The binder covers a largely hydrophobic surface of loops, strands and short helical stretches, with a few charged side chains among them. The surface belongs to an Actinomycetes protein of the polyketide cyclase / dehydrase and lipid transport family, and the binder is a helical miniprotein of 83 residues.

Target sequence: MTTTTSTSTAIAAPPERVWRLLTDTDWWNRADNGVVDVAGAIAQGQKIKLVSELDPKRGFKLQVAEMDEPHHMVWTGGMPLGLCTGRRSFRLEATNAGCTFSMAEDFTGPLSPLIVRALPDFQGSFDQFAAALKADSEA

Starting binder: QEEEEDEDLLDLILGVMFGAPPPEPSWENYKNYLRQYRQALRMYRRIRSELSPEERRDIEEGLRMLRRAAEEEERERRRRRRQ

All structures and rankings here come from computation, not from measurements of binding. Every change is made in the binder, and each variant is compared with its parent, the best design up to that point.

## Variant 1

Q: What does Leu14Lys/Met17Tyr/Phe18Tyr/Asn32Tyr do to the starting design?

A: It is predicted to improve binding, and this variant becomes the parent. Lys14 forms a salt bridge with target Asp55, which leucine only rested against. Tyr17 keeps methionine's contact with target Phe107 and adds a hydrogen bond to Glu105. Tyr18 stays on target Phe60 but loses a backbone hydrogen bond to Lys61, while Tyr32 newly reaches target Pro80. Better polar pairing may contribute, though no single change can be credited.

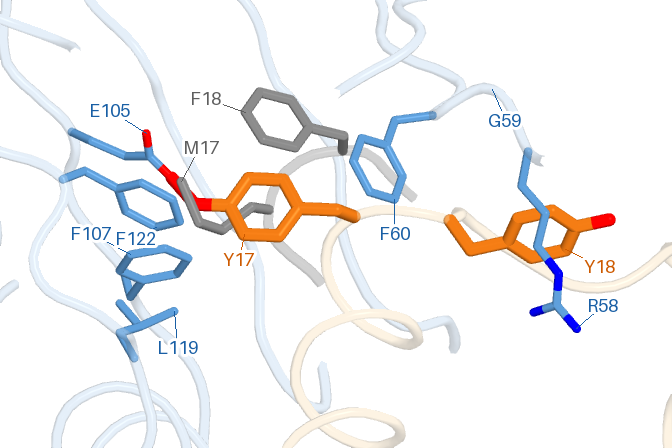
Met17Tyr/Phe18Tyr near target Phe60, Glu105 and Phe107, with old side chains gray, new ones orange and target residues blue. Each close-up shows one of several predicted models, with close polar atoms joined by dashes; some don't hold up in repeat predictions, and the text doesn't count them.

## Variant 2

Q: How does Ile13Val/Tyr18Met/Ala40Arg/Ile59Arg fare?

A: It ranks far lower, with no reliable binding position. In the parent, Ile59 lies against target Pro113 and Leu114, and Ala40 grazes Leu114. Two arginines may be a poor match for that nonpolar patch.

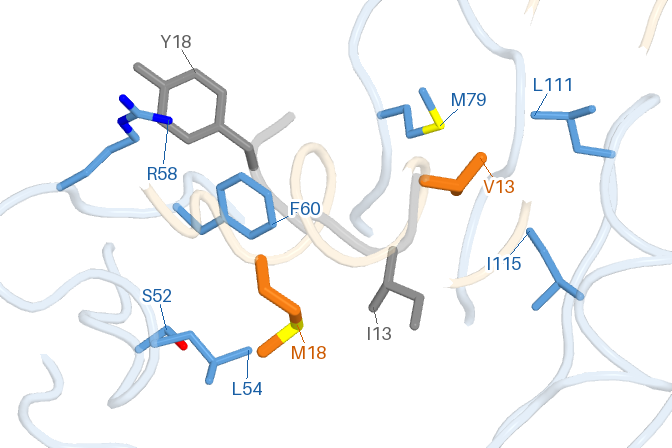
Ile13Val/Tyr18Met with target Arg58, Phe60 and Ile115.

## Variant 3

Q: What follows from Ile13Met/Lys14Tyr/Gly62Tyr?

A: Computed binding goes down sharply, and the binder cannot be placed with confidence. Tyrosine cannot reproduce Lys14's salt bridge to target Asp55. Gly62 sits close to target Leu83, Pro110 and Leu111, where a ring may not fit.

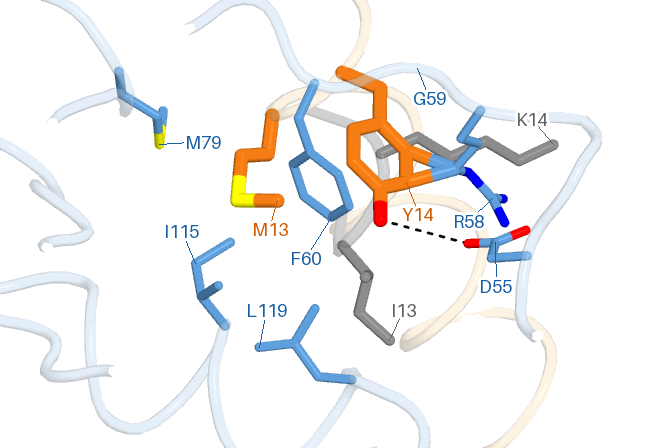
Ile13Met/Lys14Tyr with target Asp55, Arg58 and Leu119.

## Variant 4

Q: Where does Tyr17Ser/Ala40Thr/Asp58Glu/Ile59Glu land?

A: It comes out far behind in the prediction, without a dependable pose. Serine is probably too short to replace Tyr17 against target Phe60, Glu105 and Phe107, and Glu59 puts a charge where the parent has hydrophobic packing.

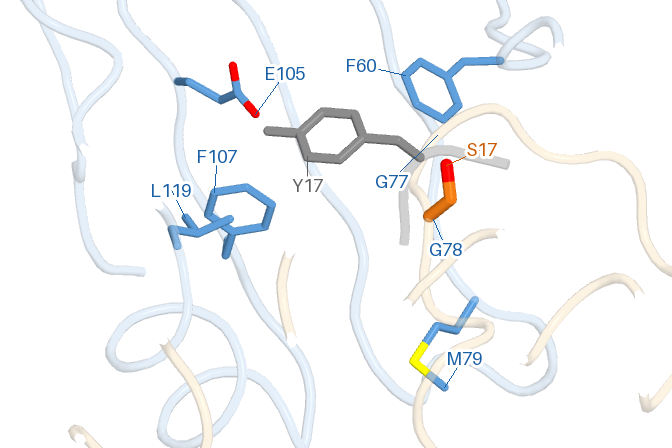
Tyr17Ser laid onto the parent's pose, with target Phe60, Glu105 and Phe107.

## Variant 5

Q: What is the effect of Ile13Gly/Tyr37Phe/Ile47Leu?

A: The variant ranks higher and takes over as parent. Position 13 gives up its packing on target Leu119 and Pro120, and the binder shifts, bringing its Leu10 onto target Ile115 and its Leu12 onto target Phe60. Leu47 keeps target Arg117 but leaves Leu114, and position 37 has no lasting contact before or after. The gain may come from this repositioning, since the changed residues' own contacts do not explain it.

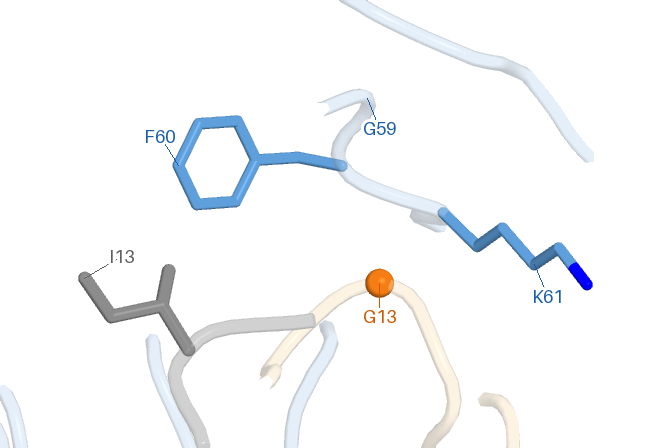
Ile13Gly, with the old binder laid onto the new pose beside target Gly59, Phe60 and Lys61.

## Variant 6

Q: How does Val16Leu/Tyr33Phe/Ile59Ser compare?

A: It ranks about level, so the parent stays. In a shifted pose, Leu16 meets target Met79 and Ile115, whereas valine met Pro80. Phe33 retains target Pro80 and Leu81, suggesting that this packing needs no hydroxyl. Ser59 keeps target Leu114 but loses Pro113.

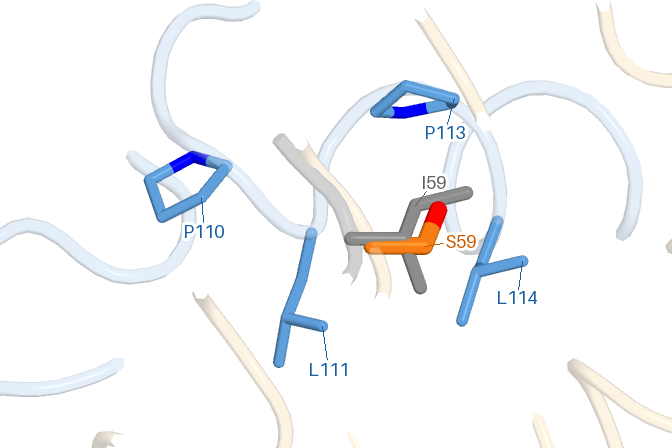
Ile59Ser with target Pro110, Leu111, Pro113 and Leu114.

## Variant 7

Q: What happens with Asp11Leu/Glu55Phe/Asp58Phe/Leu66Val?

A: These changes are predicted to impair binding severely, leaving the pose uncertain. The parent's Glu55 and Asp58 rest on target Pro113 and Pro110, and its Leu66 on target Leu83 and Leu111. The rings may be too bulky or the valine too short, and three negative charges disappear as well.

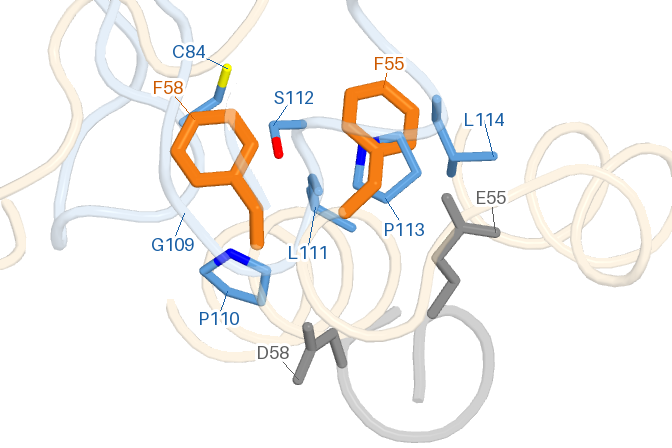
Glu55Phe/Asp58Phe laid onto the parent's pose, with target Pro110 and Pro113.

## Variant 8

Q: Does Asp6Leu/Leu10Gln/Glu55Asp alter the ranking?

A: Hardly at all, and the parent is kept. Gln10 only brushes target Ala118, whereas leucine lay against Leu114 and Ile115. Asp55 preserves the contact with target Pro113, and position 6 has little contact either way. Why the lost packing costs so little is unclear.

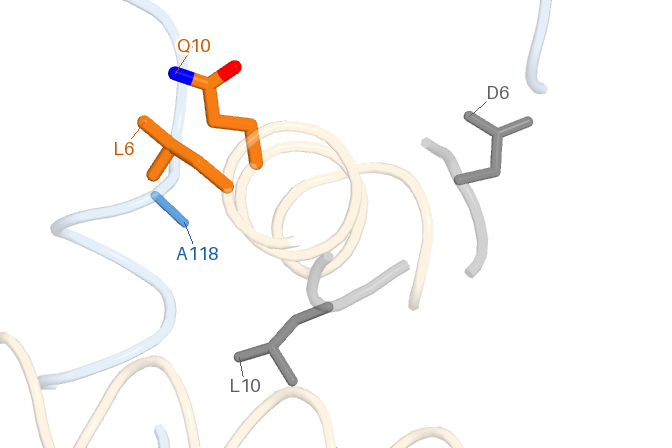
Asp6Leu/Leu10Gln and target Ala118, with the old binder laid onto the new pose.

## Variant 9

Q: What comes of Leu51Trp/Gly62Ala/Leu66Met?

A: Computed binding drops steeply, and no trustworthy pose emerges. The parent's Gly62 and Leu66 both face target Leu83 and Leu111, so modest changes of shape might disturb that fit. Trp51 also adds bulk where leucine just reaches target Pro113 and Arg117.

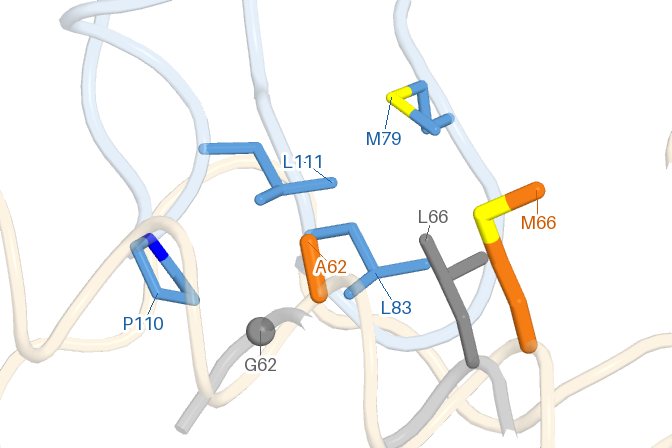
Gly62Ala/Leu66Met laid onto the parent's pose, with target Leu83 and Leu111.

## Variant 10

Q: How does Gln36Tyr/Met43Tyr/Asp58Trp rank?

A: It ranks lower. Tyr43 keeps target Leu114 and adds a hydrogen bond to the Arg117 backbone, and Trp58 extends the contact around target Pro110. However, position 36 loses target Met79, and the shifted binder gives up contacts with target Phe60, Leu81 and Ile115. Local gains seem to be outweighed by losses elsewhere.

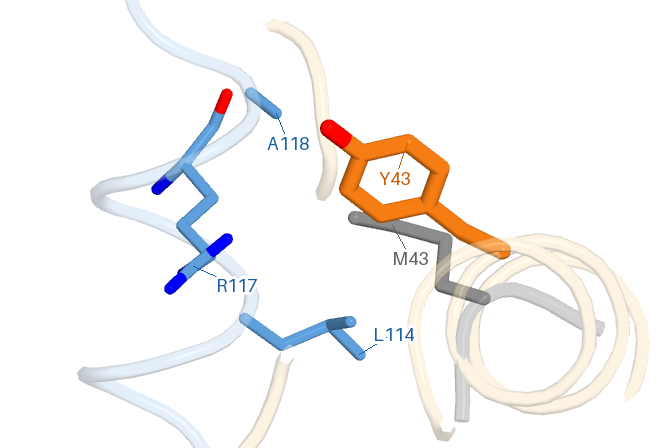
Met43Tyr with target Leu114, Arg117 and Ala118.

## Variant 11

Q: What does Leu10Phe/Leu12Lys/Glu55Ile/Ile59Ala do?

A: It comes out behind in the prediction. The parent's Leu12 nestles among target Phe60, Gly78, Cys84 and Ile115, whereas Lys12 finds no steady partner, perhaps because that site disfavors charge. Phe10 moves into part of the same area. Ile55 stays on target Pro113, but Ala59 loses most of isoleucine's packing.

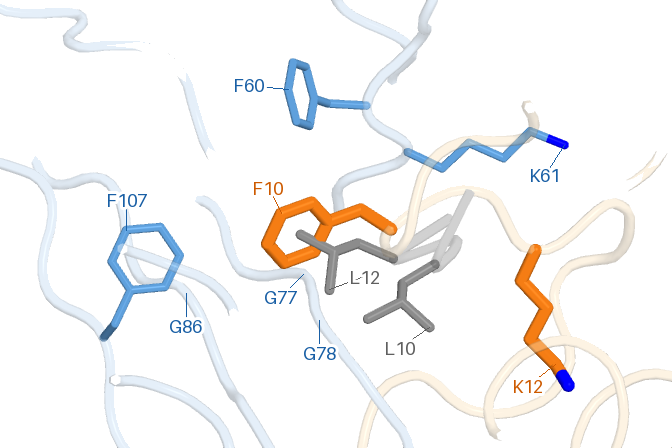
Leu10Phe/Leu12Lys, with the old binder laid onto the new pose, and target Phe60, Gly78 and Phe107.

## Variant 12

Q: Where does Leu10Glu/Tyr33Phe/Asp58Pro/Ile59Arg stand?

A: It ranks far below the parent, with no convincing placement. Charged residues replace Leu10 and Ile59, both hydrophobic partners of target Leu114. Pro58 may also distort its helix, since proline lacks the backbone hydrogen used in helical bonding.

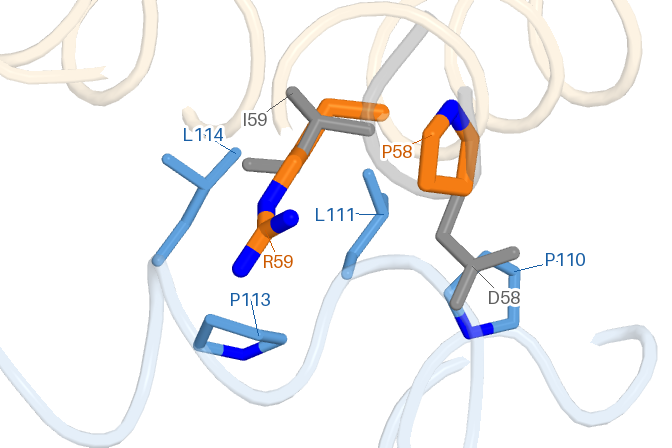
Asp58Pro/Ile59Arg with target Pro110, Pro113 and Leu114.

## Variant 13

Q: What is predicted for Leu51Lys/Leu63Val/Leu66Met?

A: Computed binding falls a long way, and the pose is unresolved. The parent's Leu63 skims target Leu111, which its Leu66 also contacts. Leu66Met is shared with variant 9 and is a plausible cause, but position 51 changes in both too.

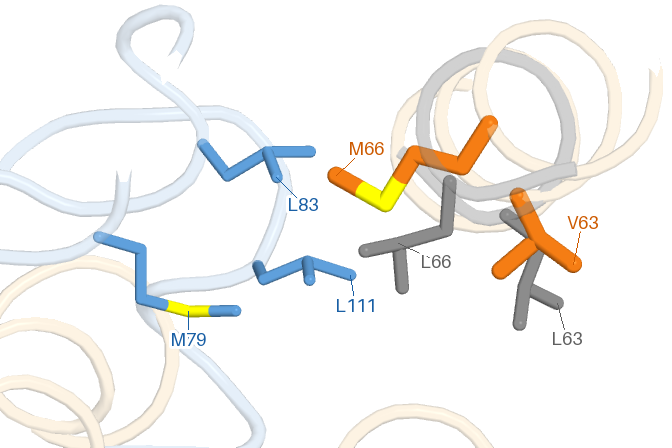
Leu63Val/Leu66Met laid onto the parent's pose, with target Met79, Leu83 and Leu111.

## Variant 14

Q: How does Asp6Glu/Leu12Tyr/Tyr33Lys/Leu47Met turn out?

A: It is predicted to impair binding greatly. As the pose shifts, Tyr12 holds none of leucine's contacts, and Lys33 loses the ring's packing on target Pro80 and Leu81. Met47 adds target Leu114, which apparently cannot make up for those hydrophobic losses.

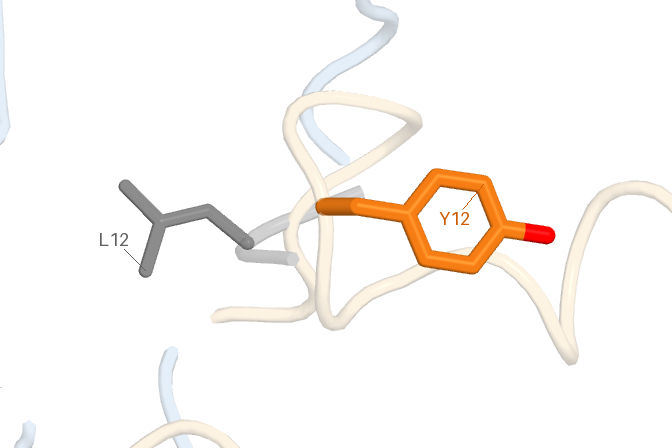
Leu12Tyr, with the old binder laid onto the new pose and no target residue near enough to draw.

## Variant 15

Q: What difference does Leu10Trp/Gly15Tyr/Tyr18Asn make?

A: Computed binding is essentially unchanged, and the parent remains. Trp10 keeps target Ile115 but not Leu114, while Tyr15 only grazes target Lys61 and Gly78. Asn18 hydrogen-bonds to target Gln63, which tyrosine scarcely reached. Small gains and losses may cancel.

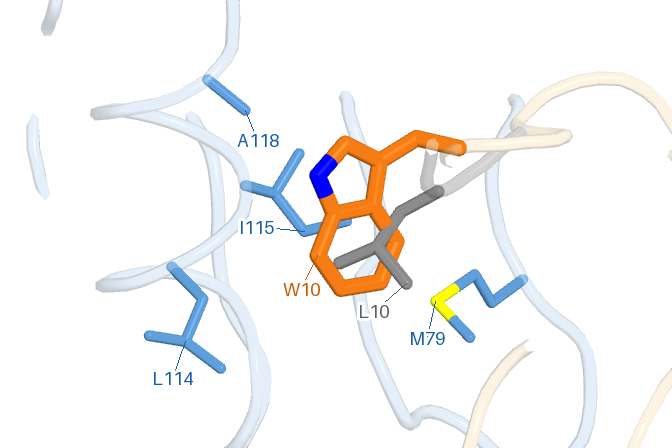
Leu10Trp with target Met79, Leu114, Ile115 and Ala118.

## Variant 16

Q: What results from Gly15Asn/Ser26Gly/Met43Leu?

A: The variant comes out ahead in the prediction and becomes the parent. Asn15 hydrogen-bonds to target Arg58, where glycine had no steady partner. Leu43 keeps target Leu114 and adds Ala118, a good chemical match for a compact nonpolar side chain. Position 26 stays off the interface. The binder also shifts, setting its Val16 against target Met79 and Ile115, while its Leu12 leaves target Phe60 and Ile115. The individual contributions cannot be separated.

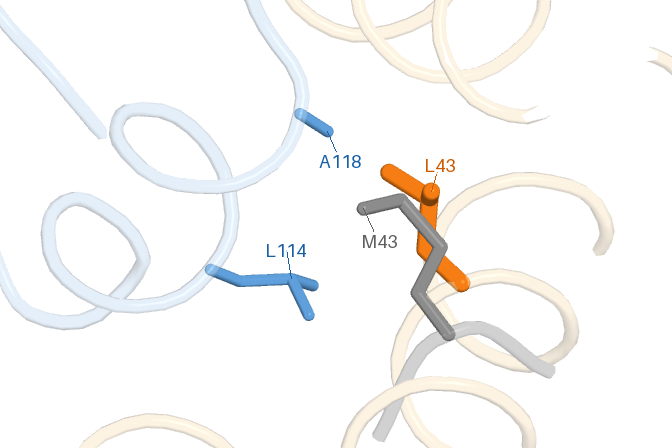
Met43Leu with target Leu114 and Ala118.

## Variant 17

Q: How does Asn15Asp/Glu55Ile/Ile59Trp/Leu63Ala perform?

A: It ranks far lower and has no credible pose. Ile55 cannot form the salt bridge that Glu55 now makes with target Arg117, and Trp59 may crowd target Leu114. Asp15 could in principle pair with target Arg58, but no such benefit is evident.

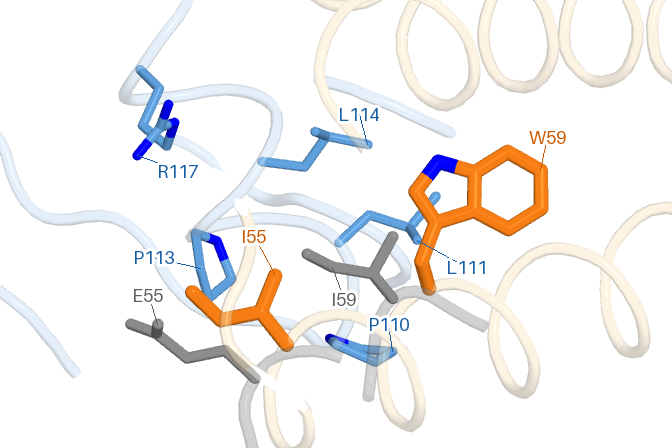
Glu55Ile/Ile59Trp with target Pro113, Leu114 and Arg117.

## Variant 18

Q: What about Tyr18Arg/Tyr32Met/Tyr33Phe?

A: Computed binding goes down heavily. Arg18 gains a backbone hydrogen bond to target Lys61, but abandons tyrosine's packing on Phe60 and Leu119 and sits beside target Arg58, where like charges probably repel. Met32 has only a slight hold on target Pro80, and Phe33 loses target Leu81. Since variant 6 tolerates Tyr33Phe, the other two changes are likelier causes.

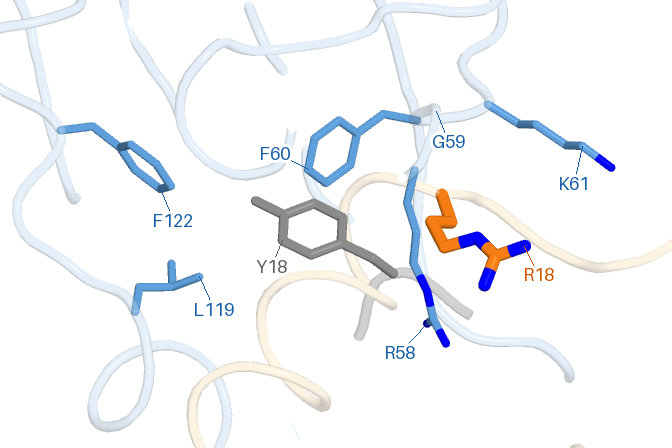
Tyr18Arg with target Arg58, Phe60, Lys61 and Leu119.

## The resulting design

Variant 16 is the best overall, ranking far above the start with a confidently predicted interface. It combines the changes of variants 1, 5 and 16: Ile13Gly/Leu14Lys/Gly15Asn/Met17Tyr/Phe18Tyr/Ser26Gly/Asn32Tyr/Tyr37Phe/Met43Leu/Ile47Leu.

Final sequence: QEEEEDEDLLDLGKNVYYGAPPPEPGWENYKYYLRQFRQALRLYRRLRSELSPEERRDIEEGLRMLRRAAEEEERERRRRRRQ

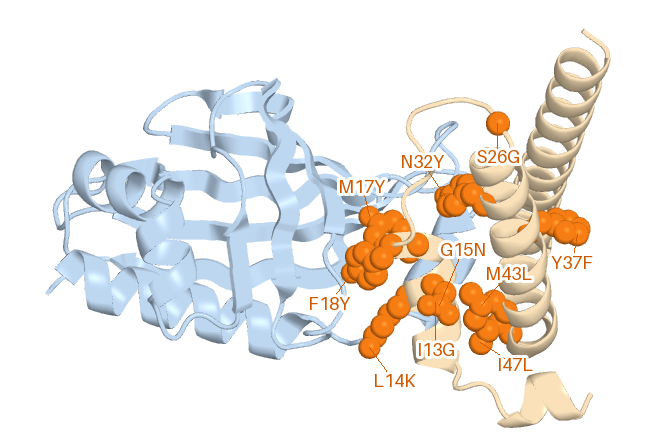
The whole final complex, with the target pale blue, the binder pale orange and side chains that differ from the start as orange spheres.

## What this target wants

The predictions favor broad hydrophobic packing supported by a few polar partners, although grouped changes and shifting poses make each position's role an inference. In the final model, binder Tyr17 lies against target Cys84, Phe107, Ile115 and Leu119 and hydrogen-bonds to the Gly86 backbone. Binder Leu10, Val16 and Tyr18 extend that packing, and polar Lys14 and Asn15 meet target Asp55 and Arg58.

Aromatic rings at binder positions 32 and 33 cover target Pro80. Nonpolar side chains at 43, 47 and 59 surround target Leu114, binder Met65 and Leu66 cover target Leu83, and binder Glu55 pairs with target Arg117.

The predictions disfavor variants with a charge or a large ring at binder position 59, a positive charge at 18 or 33, serine at 17, or a replacement for Gly62 or Leu66. They give no consistent reward for added bulk, so a new contact is best judged alongside what the rest of the interface loses.